Our starting design was a 94-residue minibinder that laid its second and third helices against a bacterial FAD-dependent thymidylate synthase, covering a helical stretch and the loop beside it.

Here is the target: MAINENMSNSVELLGHYGSDTVHAQSAWTSTSRDLTEDKLARVDKLLKMLASEGHHTPFEKSGLHFLVNVDQATHIHLLKHRVGVSINGESARYKELKEDKMMWPADWSGVWKDKLRMYTEEGNKLYHEALEYFSPILGRKRAKESARFFKTFNSQISMDIMFNWRSFYHFQKLRNSPDAQKEVRELAEEMLNQVKNIEGNPFEKTIKAFGL

And here is the starting binder: GEKLTENLDNVTLEDLRKAYKKYLIIEKKYLAEKAKNGDNPKFSEQDKKDFRLIAKILMAYIEQNPNIEEESEFTPKLIDEFKIGLVDYYEDII

Every structure you will hear about was predicted, and every change in binding came from a computational model's scoring, with nothing measured.

On the binder's second helix, Arg52 paired with target Glu53, Met59 rested on target Leu50 and His55, and Glu63 hydrogen-bonded to target Thr57. On the third, Lys83 and Ile84 met target Trp28, Val87 and Tyr90 met target Met49, and Asp80 and Asp88 formed salt bridges with target Lys39 and Arg42. Each trial mutated the best binder so far, which I'll call the baseline.

## Trial 1

We began with arginine 52 to methionine, isoleucine 84 to leucine and glutamate 91 to proline. Arg52 had paired with target Glu53, Ile84 had leaned on target Trp28 and Arg42, and Glu91 had grazed target Lys48.

By the score, the result was far inferior, and the binder could not be placed reliably. Losing a salt bridge or putting proline in a helix could have been responsible, though neither was tested alone.

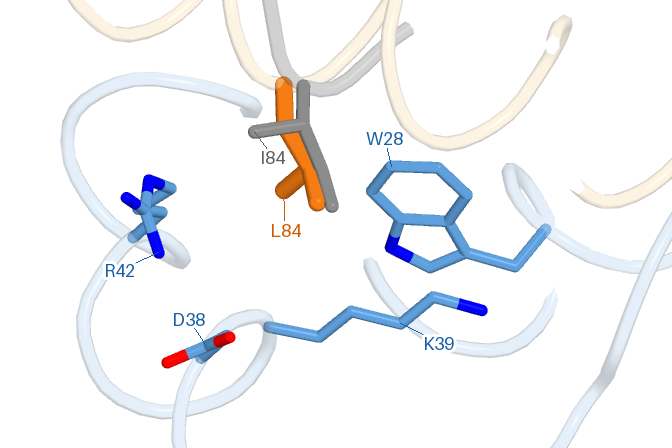
Isoleucine 84 to leucine, with the old side chain in gray, the new one in orange, and target Trp28, Asp38, Lys39 and Arg42 in blue. In every panel, a dashed line is a polar contact in that particular model; the text follows the consensus of the predictions, so the two can differ.

## Trial 2

Next came lysine 83 to leucine, on the third helix. The lysine had lain against target Trp28 and hydrogen-bonded to the backbone of target Ala27.

This design was superior by the score and became the baseline. Leu83 kept the tryptophan contact and added target Leu46, while the binder's backbone gained hydrogen bonds to target Ser30. That greasy patch probably suited leucine better than a charged side chain.

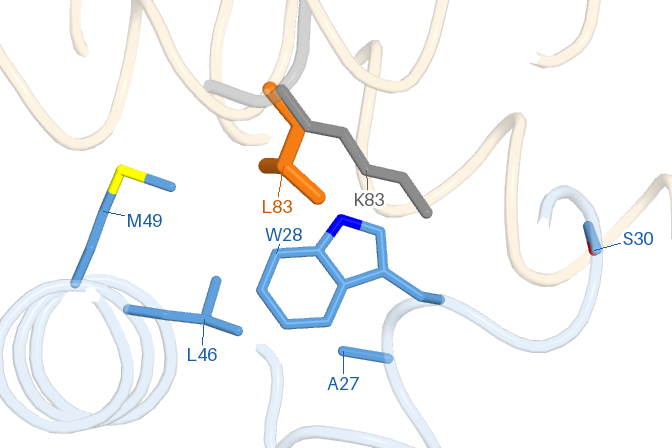
Lysine 83 to leucine, among target Ala27, Trp28, Ser30, Leu46 and Met49.

## Trial 3

Glutamate 81 to aspartate shortened a third-helix residue that had no lasting contact with the target.

The score was essentially unchanged, so the baseline stayed. Aspartate kept the charge and likewise found no steady partner.

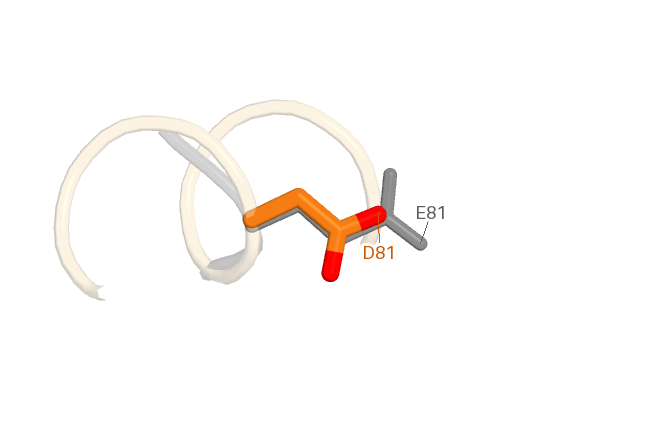
Glutamate 81 to aspartate, with no target residue near enough to draw.

## Trial 4

Now consider alanine 55 to phenylalanine with asparagine 67 to aspartate. Ala55, on the second helix, had only just reached target Met49, and Asn67 had sat in a loop without a regular partner.

The pair proved superior by the score, and both were carried forward. Phe55 spread across target Met49, Leu50 and Glu53, although binder Leu86 and Val87 let go of that methionine. Asp67 stayed off the interface, so the ring filling spare room is the likelier, if unproven, explanation.

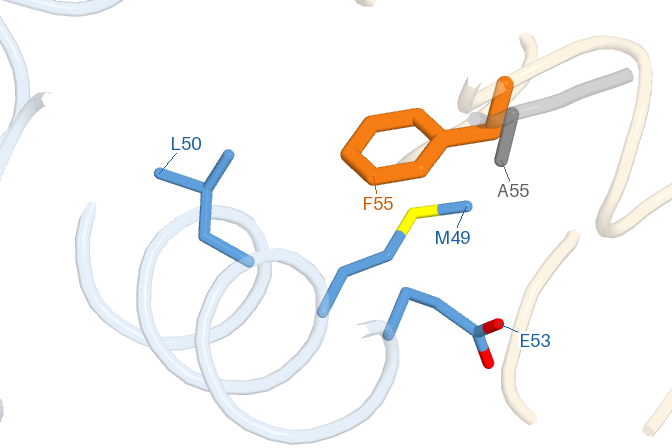
Alanine 55 to phenylalanine, beside target Met49, Leu50 and Glu53.

## Trial 5

This trial combined glutamate 63 to aspartate, isoleucine 68 to glutamate and aspartate 80 to serine. Glu63 had packed against and hydrogen-bonded to target His55 and Thr57. Loop residue Ile68 had brushed target Ser30, and Asp80 had engaged target Trp28 and Lys39.

The combination came out inferior by the score. Asp63 kept the hydrogen bonds without the packing, Glu68 only skimmed target Thr31, and Ser80 lost the salt bridge. Any of these may have contributed.

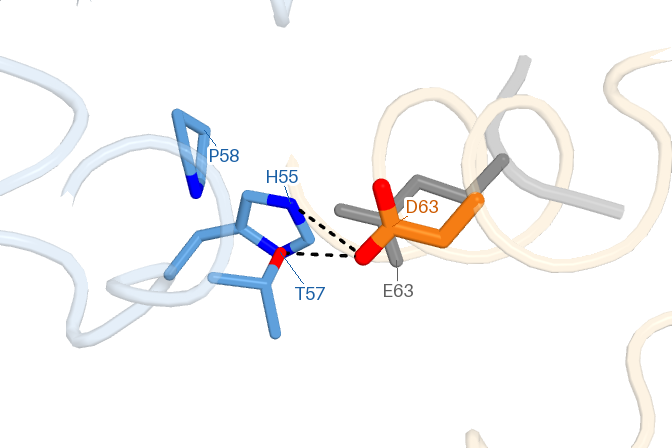
Glutamate 63 to aspartate, near target His55, Thr57 and Pro58.

## Trial 6

Arginine 52 to asparagine came with proline 66 to glutamine. The arginine had bridged to target Glu53, and the loop proline had lightly touched target Thr29 and Ser30.

The score rated this far inferior. Asn52 still met target Glu53 but could not pair charges with it, a loss that plausibly outweighed the backbone hydrogen bond from Gln66 to target Ser30. Removing proline may also have loosened the loop.

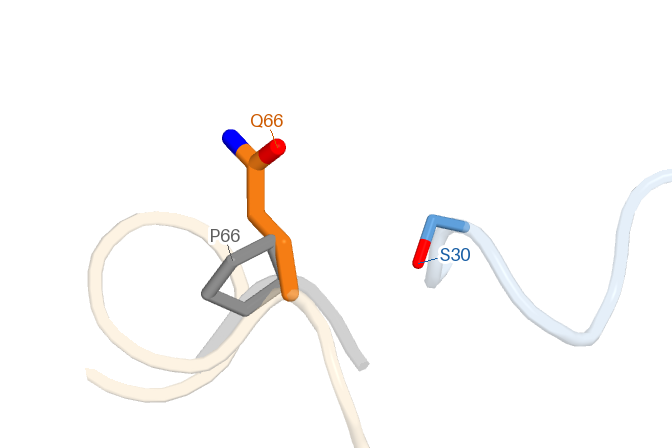
Proline 66 to glutamine, next to target Ser30.

## Trial 7

Isoleucine 79 to valine trimmed a third-helix residue that had originally touched target Thr31 but had no steady contact in this baseline.

The two designs were about level by the score, and isoleucine stayed. Valine was equally unengaged, so presumably little was at stake.

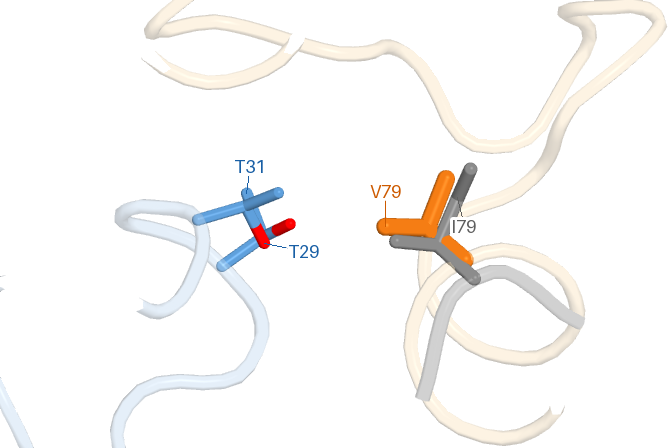
Isoleucine 79 to valine, with target Thr29 and Thr31.

## Trial 8

Here the mutations were glutamate 71 to aspartate in the loop, plus leucine 78 to valine and glutamate 81 to aspartate on the third helix. None of the old residues had consistently touched the target.

Superior by the score, this design became the baseline with all three mutations. The new residues also stayed off the interface. Elsewhere, binder Asp80 gained a hydrogen bond to target Ser32, and binder Pro76 left target Thr31. The contacts offer no clear explanation.

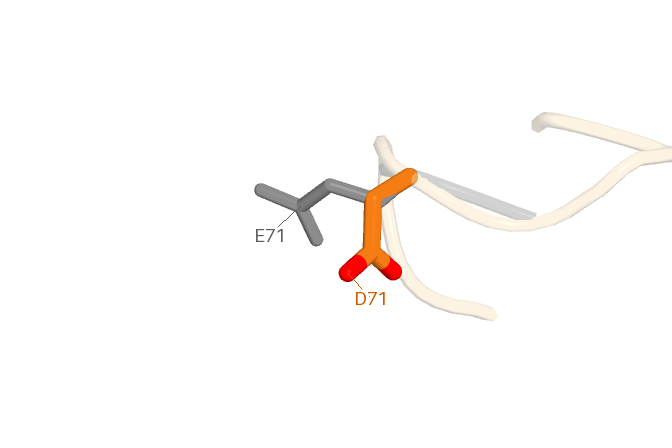
Glutamate 71 to aspartate, with no target residue within drawing range.

## Trial 9

Then came isoleucine 62 to lysine, isoleucine 84 to valine and tyrosine 90 to leucine. Ile62 had rested on target Thr29, and Ile84 on target Trp28 and Arg42. Tyr90 had covered target Met49 and hydrogen-bonded to target Glu53.

The outcome was far inferior by the score. Val84 kept its partners, but Lys62 made only glancing contacts and Leu90 lost the glutamate. Binder Met59 and Glu63 also shed contacts. The missing tyrosine hydroxyl and looser second-helix packing are both reasonable suspects.

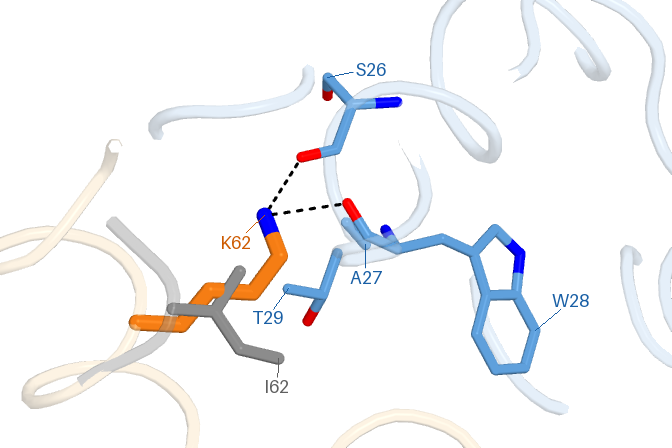
Isoleucine 62 to lysine, alongside target Ser26, Ala27, Trp28 and Thr29.

## Trial 10

Phenylalanine 55 to methionine was paired with valine 87 to glutamate. The ring had covered target Met49, Leu50 and Glu53, and the valine had sat against target Lys45 and Leu46.

By the score, the pair was far inferior. Met55 traded target Leu50 for His55, and Glu87 gave up its packing for a salt bridge with target Arg42. The new charge pair apparently could not replace the lost nonpolar contact.

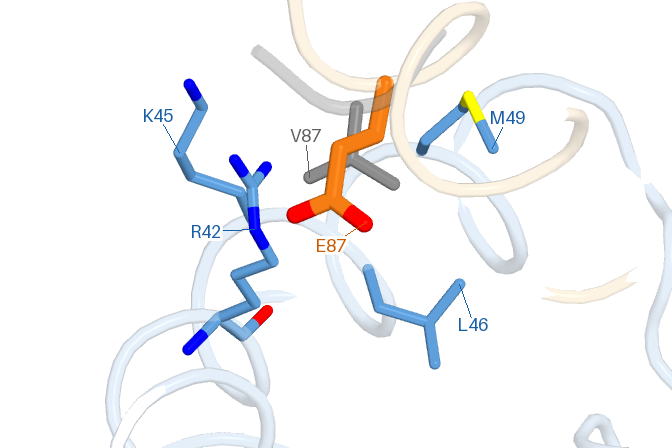
Valine 87 to glutamate, among target Arg42, Lys45, Leu46 and Met49.

## Trial 11

Three acidic residues changed together: glutamate 63 to lysine, aspartate 80 to leucine and aspartate 88 to glycine. Glu63 had hydrogen-bonded to target His55 and Thr57, and the aspartates had paired with target Lys39 and Arg42.

This variant was far inferior by the score, and its position on the target was too uncertain to read. Removing so many polar anchors probably hurt, and glycine may have weakened the helix.

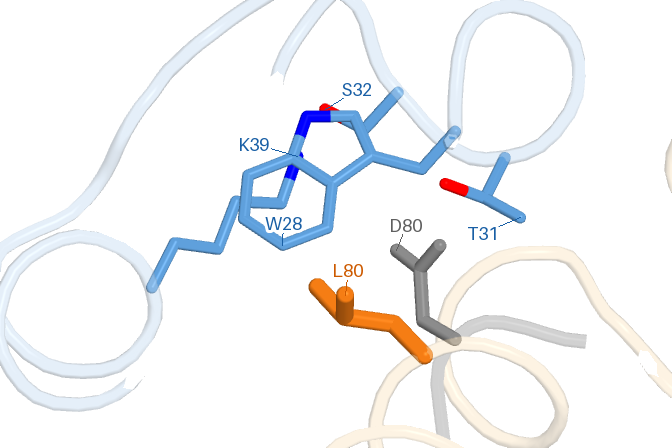
Aspartate 80 to leucine, with target Trp28, Thr31, Ser32 and Lys39.

## Trial 12

Glutamate 27 to arginine accompanied isoleucine 84 to leucine. Binder Glu27 had sat off the interface on the first helix, while Ile84 had touched target Trp28 and Arg42.

The score judged the result inferior. Arg27 found no partner, and Leu84 kept only target Arg42. Binder Asp80 also lost target Trp28, so poorer coverage of that ring may have mattered, though the charge reversal cannot be excluded.

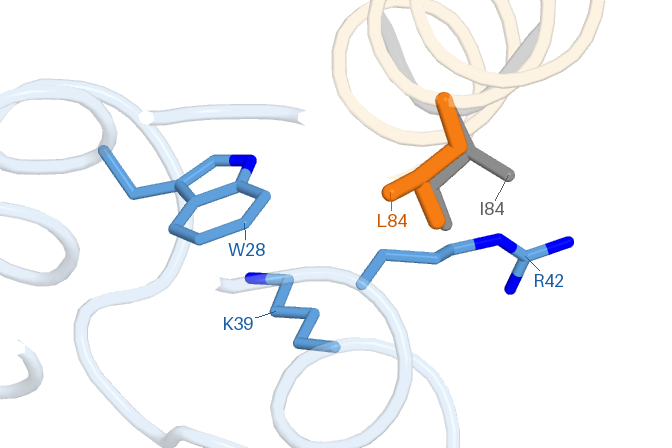
Isoleucine 84 to leucine, beside target Trp28, Lys39 and Arg42.

## Trial 13

Glutamate 91 to tyrosine altered a third-helix position that had just brushed target Lys48.

The score hardly moved, and the mutation was not kept. Tyr91 settled against target Lys45 and Met49, but other contacts shifted, with binder Leu83 losing target Leu46, for example. Gains and losses seem to have cancelled.

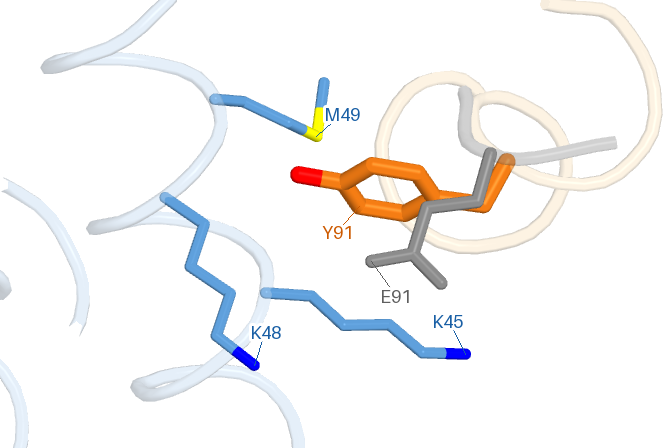
Glutamate 91 to tyrosine, near target Lys45, Lys48 and Met49.

## Trial 14

Isoleucine 68 to tyrosine took us back to the binder's loop. In this baseline, the backbone of Ile68 hydrogen-bonded to target Thr31.

Tyrosine was inferior by the score. It merely skimmed target Thr29, Ser30 and Thr31, and the hydrogen bond was gone. Perhaps the branched isoleucine had helped hold the backbone in position.

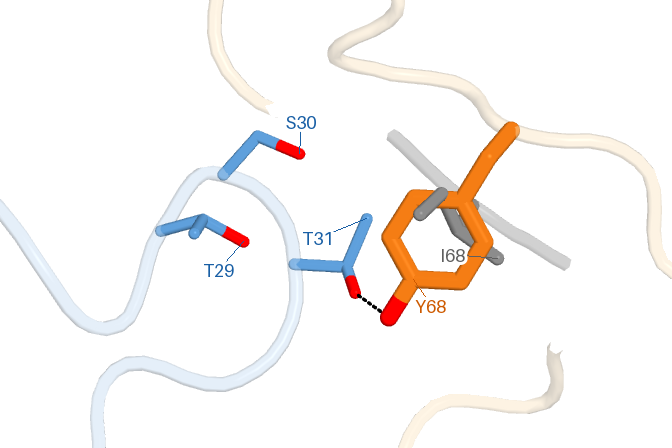
Isoleucine 68 to tyrosine, alongside target Thr29, Ser30 and Thr31.

## Trial 15

This trial brought methionine 59 to isoleucine, isoleucine 68 to leucine and isoleucine 84 to leucine. Met59 had spanned target Ala27, Leu50 and His55. Ile68 had bonded to target Thr31, and Ile84 had met target Trp28 and Arg42.

Together they were far inferior by the score. Ile59 reached only the histidine and Leu68 lost the backbone bond, while Leu84 kept its partners and added target Lys39. All three remained nonpolar, which suggests that reach and shape mattered.

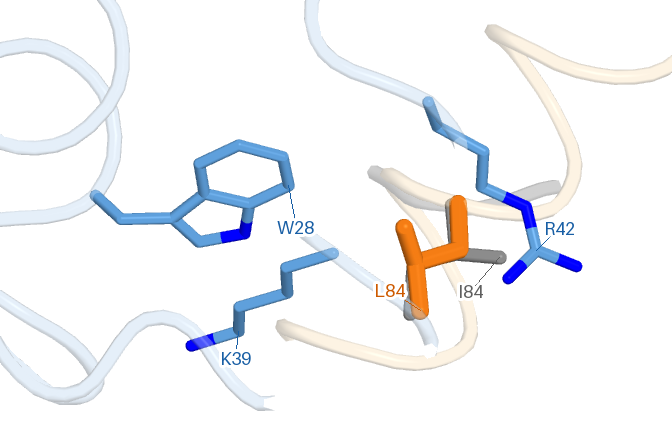
Isoleucine 84 to leucine, with target Trp28, Lys39 and Arg42.

## Trial 16

Isoleucine 68 to glutamate was now tried alone, replacing the residue whose backbone bonded to target Thr31.

The score placed it as far inferior. Glu68 made only faint contact with that threonine. As with tyrosine and leucine, the hydrogen bond vanished, again suggesting that isoleucine helped shape the loop.

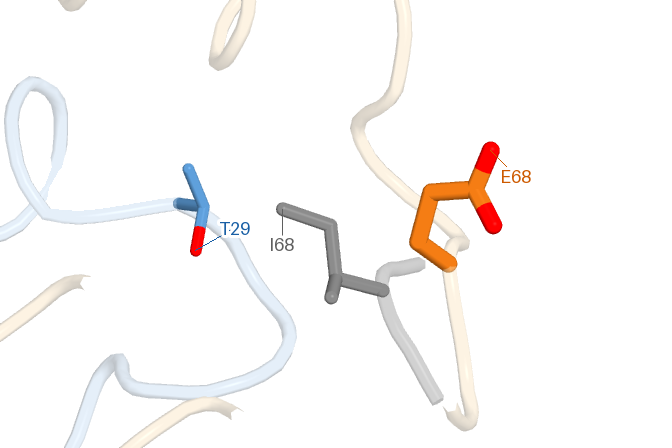
Isoleucine 68 to glutamate, near target Thr29.

## Trial 17

Arginine 52 to tyrosine was joined by aspartate 88 to valine. The old residues had formed salt bridges with target Glu53 and Arg42, respectively.

What emerged was far inferior by the score, with no dependable placement on the target. Neither replacement carried a charge, so each contacting helix probably lost an anchor.

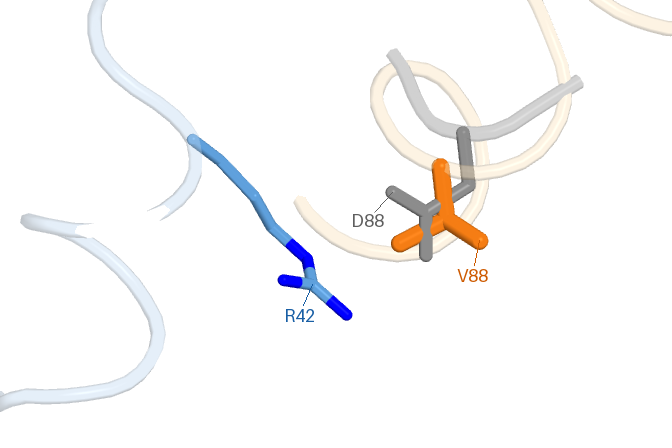
Aspartate 88 to valine, next to target Arg42.

## Trial 18

Phenylalanine 55 to methionine returned, this time with isoleucine 62 to valine. Phe55 had lain across target Met49, Leu50 and Glu53, and Ile62 against target Thr29.

The design was inferior by the score. Met55 no longer reached target Leu50, and Val62 had no steady contact. Both smaller side chains probably left the surface less well filled.

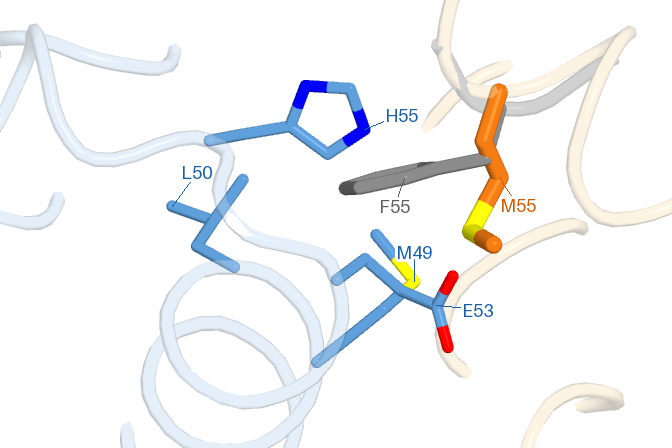
Phenylalanine 55 to methionine, among target Met49, Leu50, Glu53 and His55.

## What the predictions favored

The best design came from trial 8 and was far superior to the start by the score, with a confidently predicted interface. It carried lysine 83 to leucine, alanine 55 to phenylalanine, asparagine 67 to aspartate, glutamate 71 to aspartate, leucine 78 to valine and glutamate 81 to aspartate.

Here is its sequence: GEKLTENLDNVTLEDLRKAYKKYLIIEKKYLAEKAKNGDNPKFSEQDKKDFRLIFKILMAYIEQNPDIEEDSEFTPKVIDDFLIGLVDYYEDII

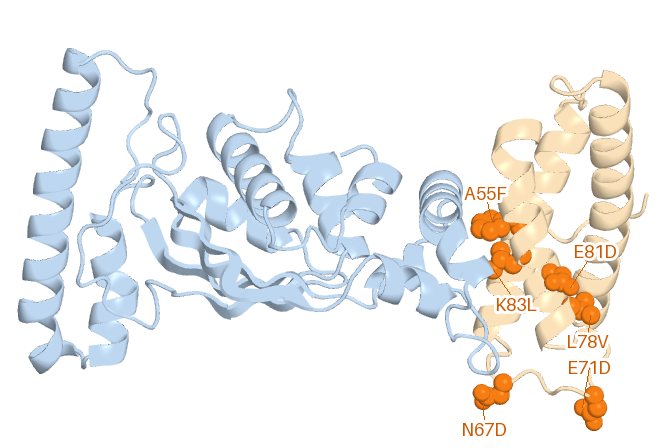
The whole final complex, with the target in pale blue, the binder in pale orange, and side chains that differ from the start as orange spheres.

So what did this target want? The predictions favored a well-filled nonpolar center, with binder Leu83 against target Trp28 and Leu46, the ring of Phe55 over target Met49 and Leu50, and the long Met59 and branched Ile62, Ile84 and Val87 around them. Of these, only Leu83 had its benefit isolated.

Around that center, they favored matched polar partners: binder Arg52 and Tyr90 for target Glu53, Glu63 for target His55 and Thr57, and Asp80 and Asp88 for target Lys39 and Arg42. In the binder's loop, they preferred Ile68, whose backbone bonded to target Thr31, to every replacement tried.

Although most of the evidence came from combined mutations, the predictions argued against removing those salt bridges, putting charges at binder positions 62 or 87, and assuming that one nonpolar side chain could stand in for another of a different shape.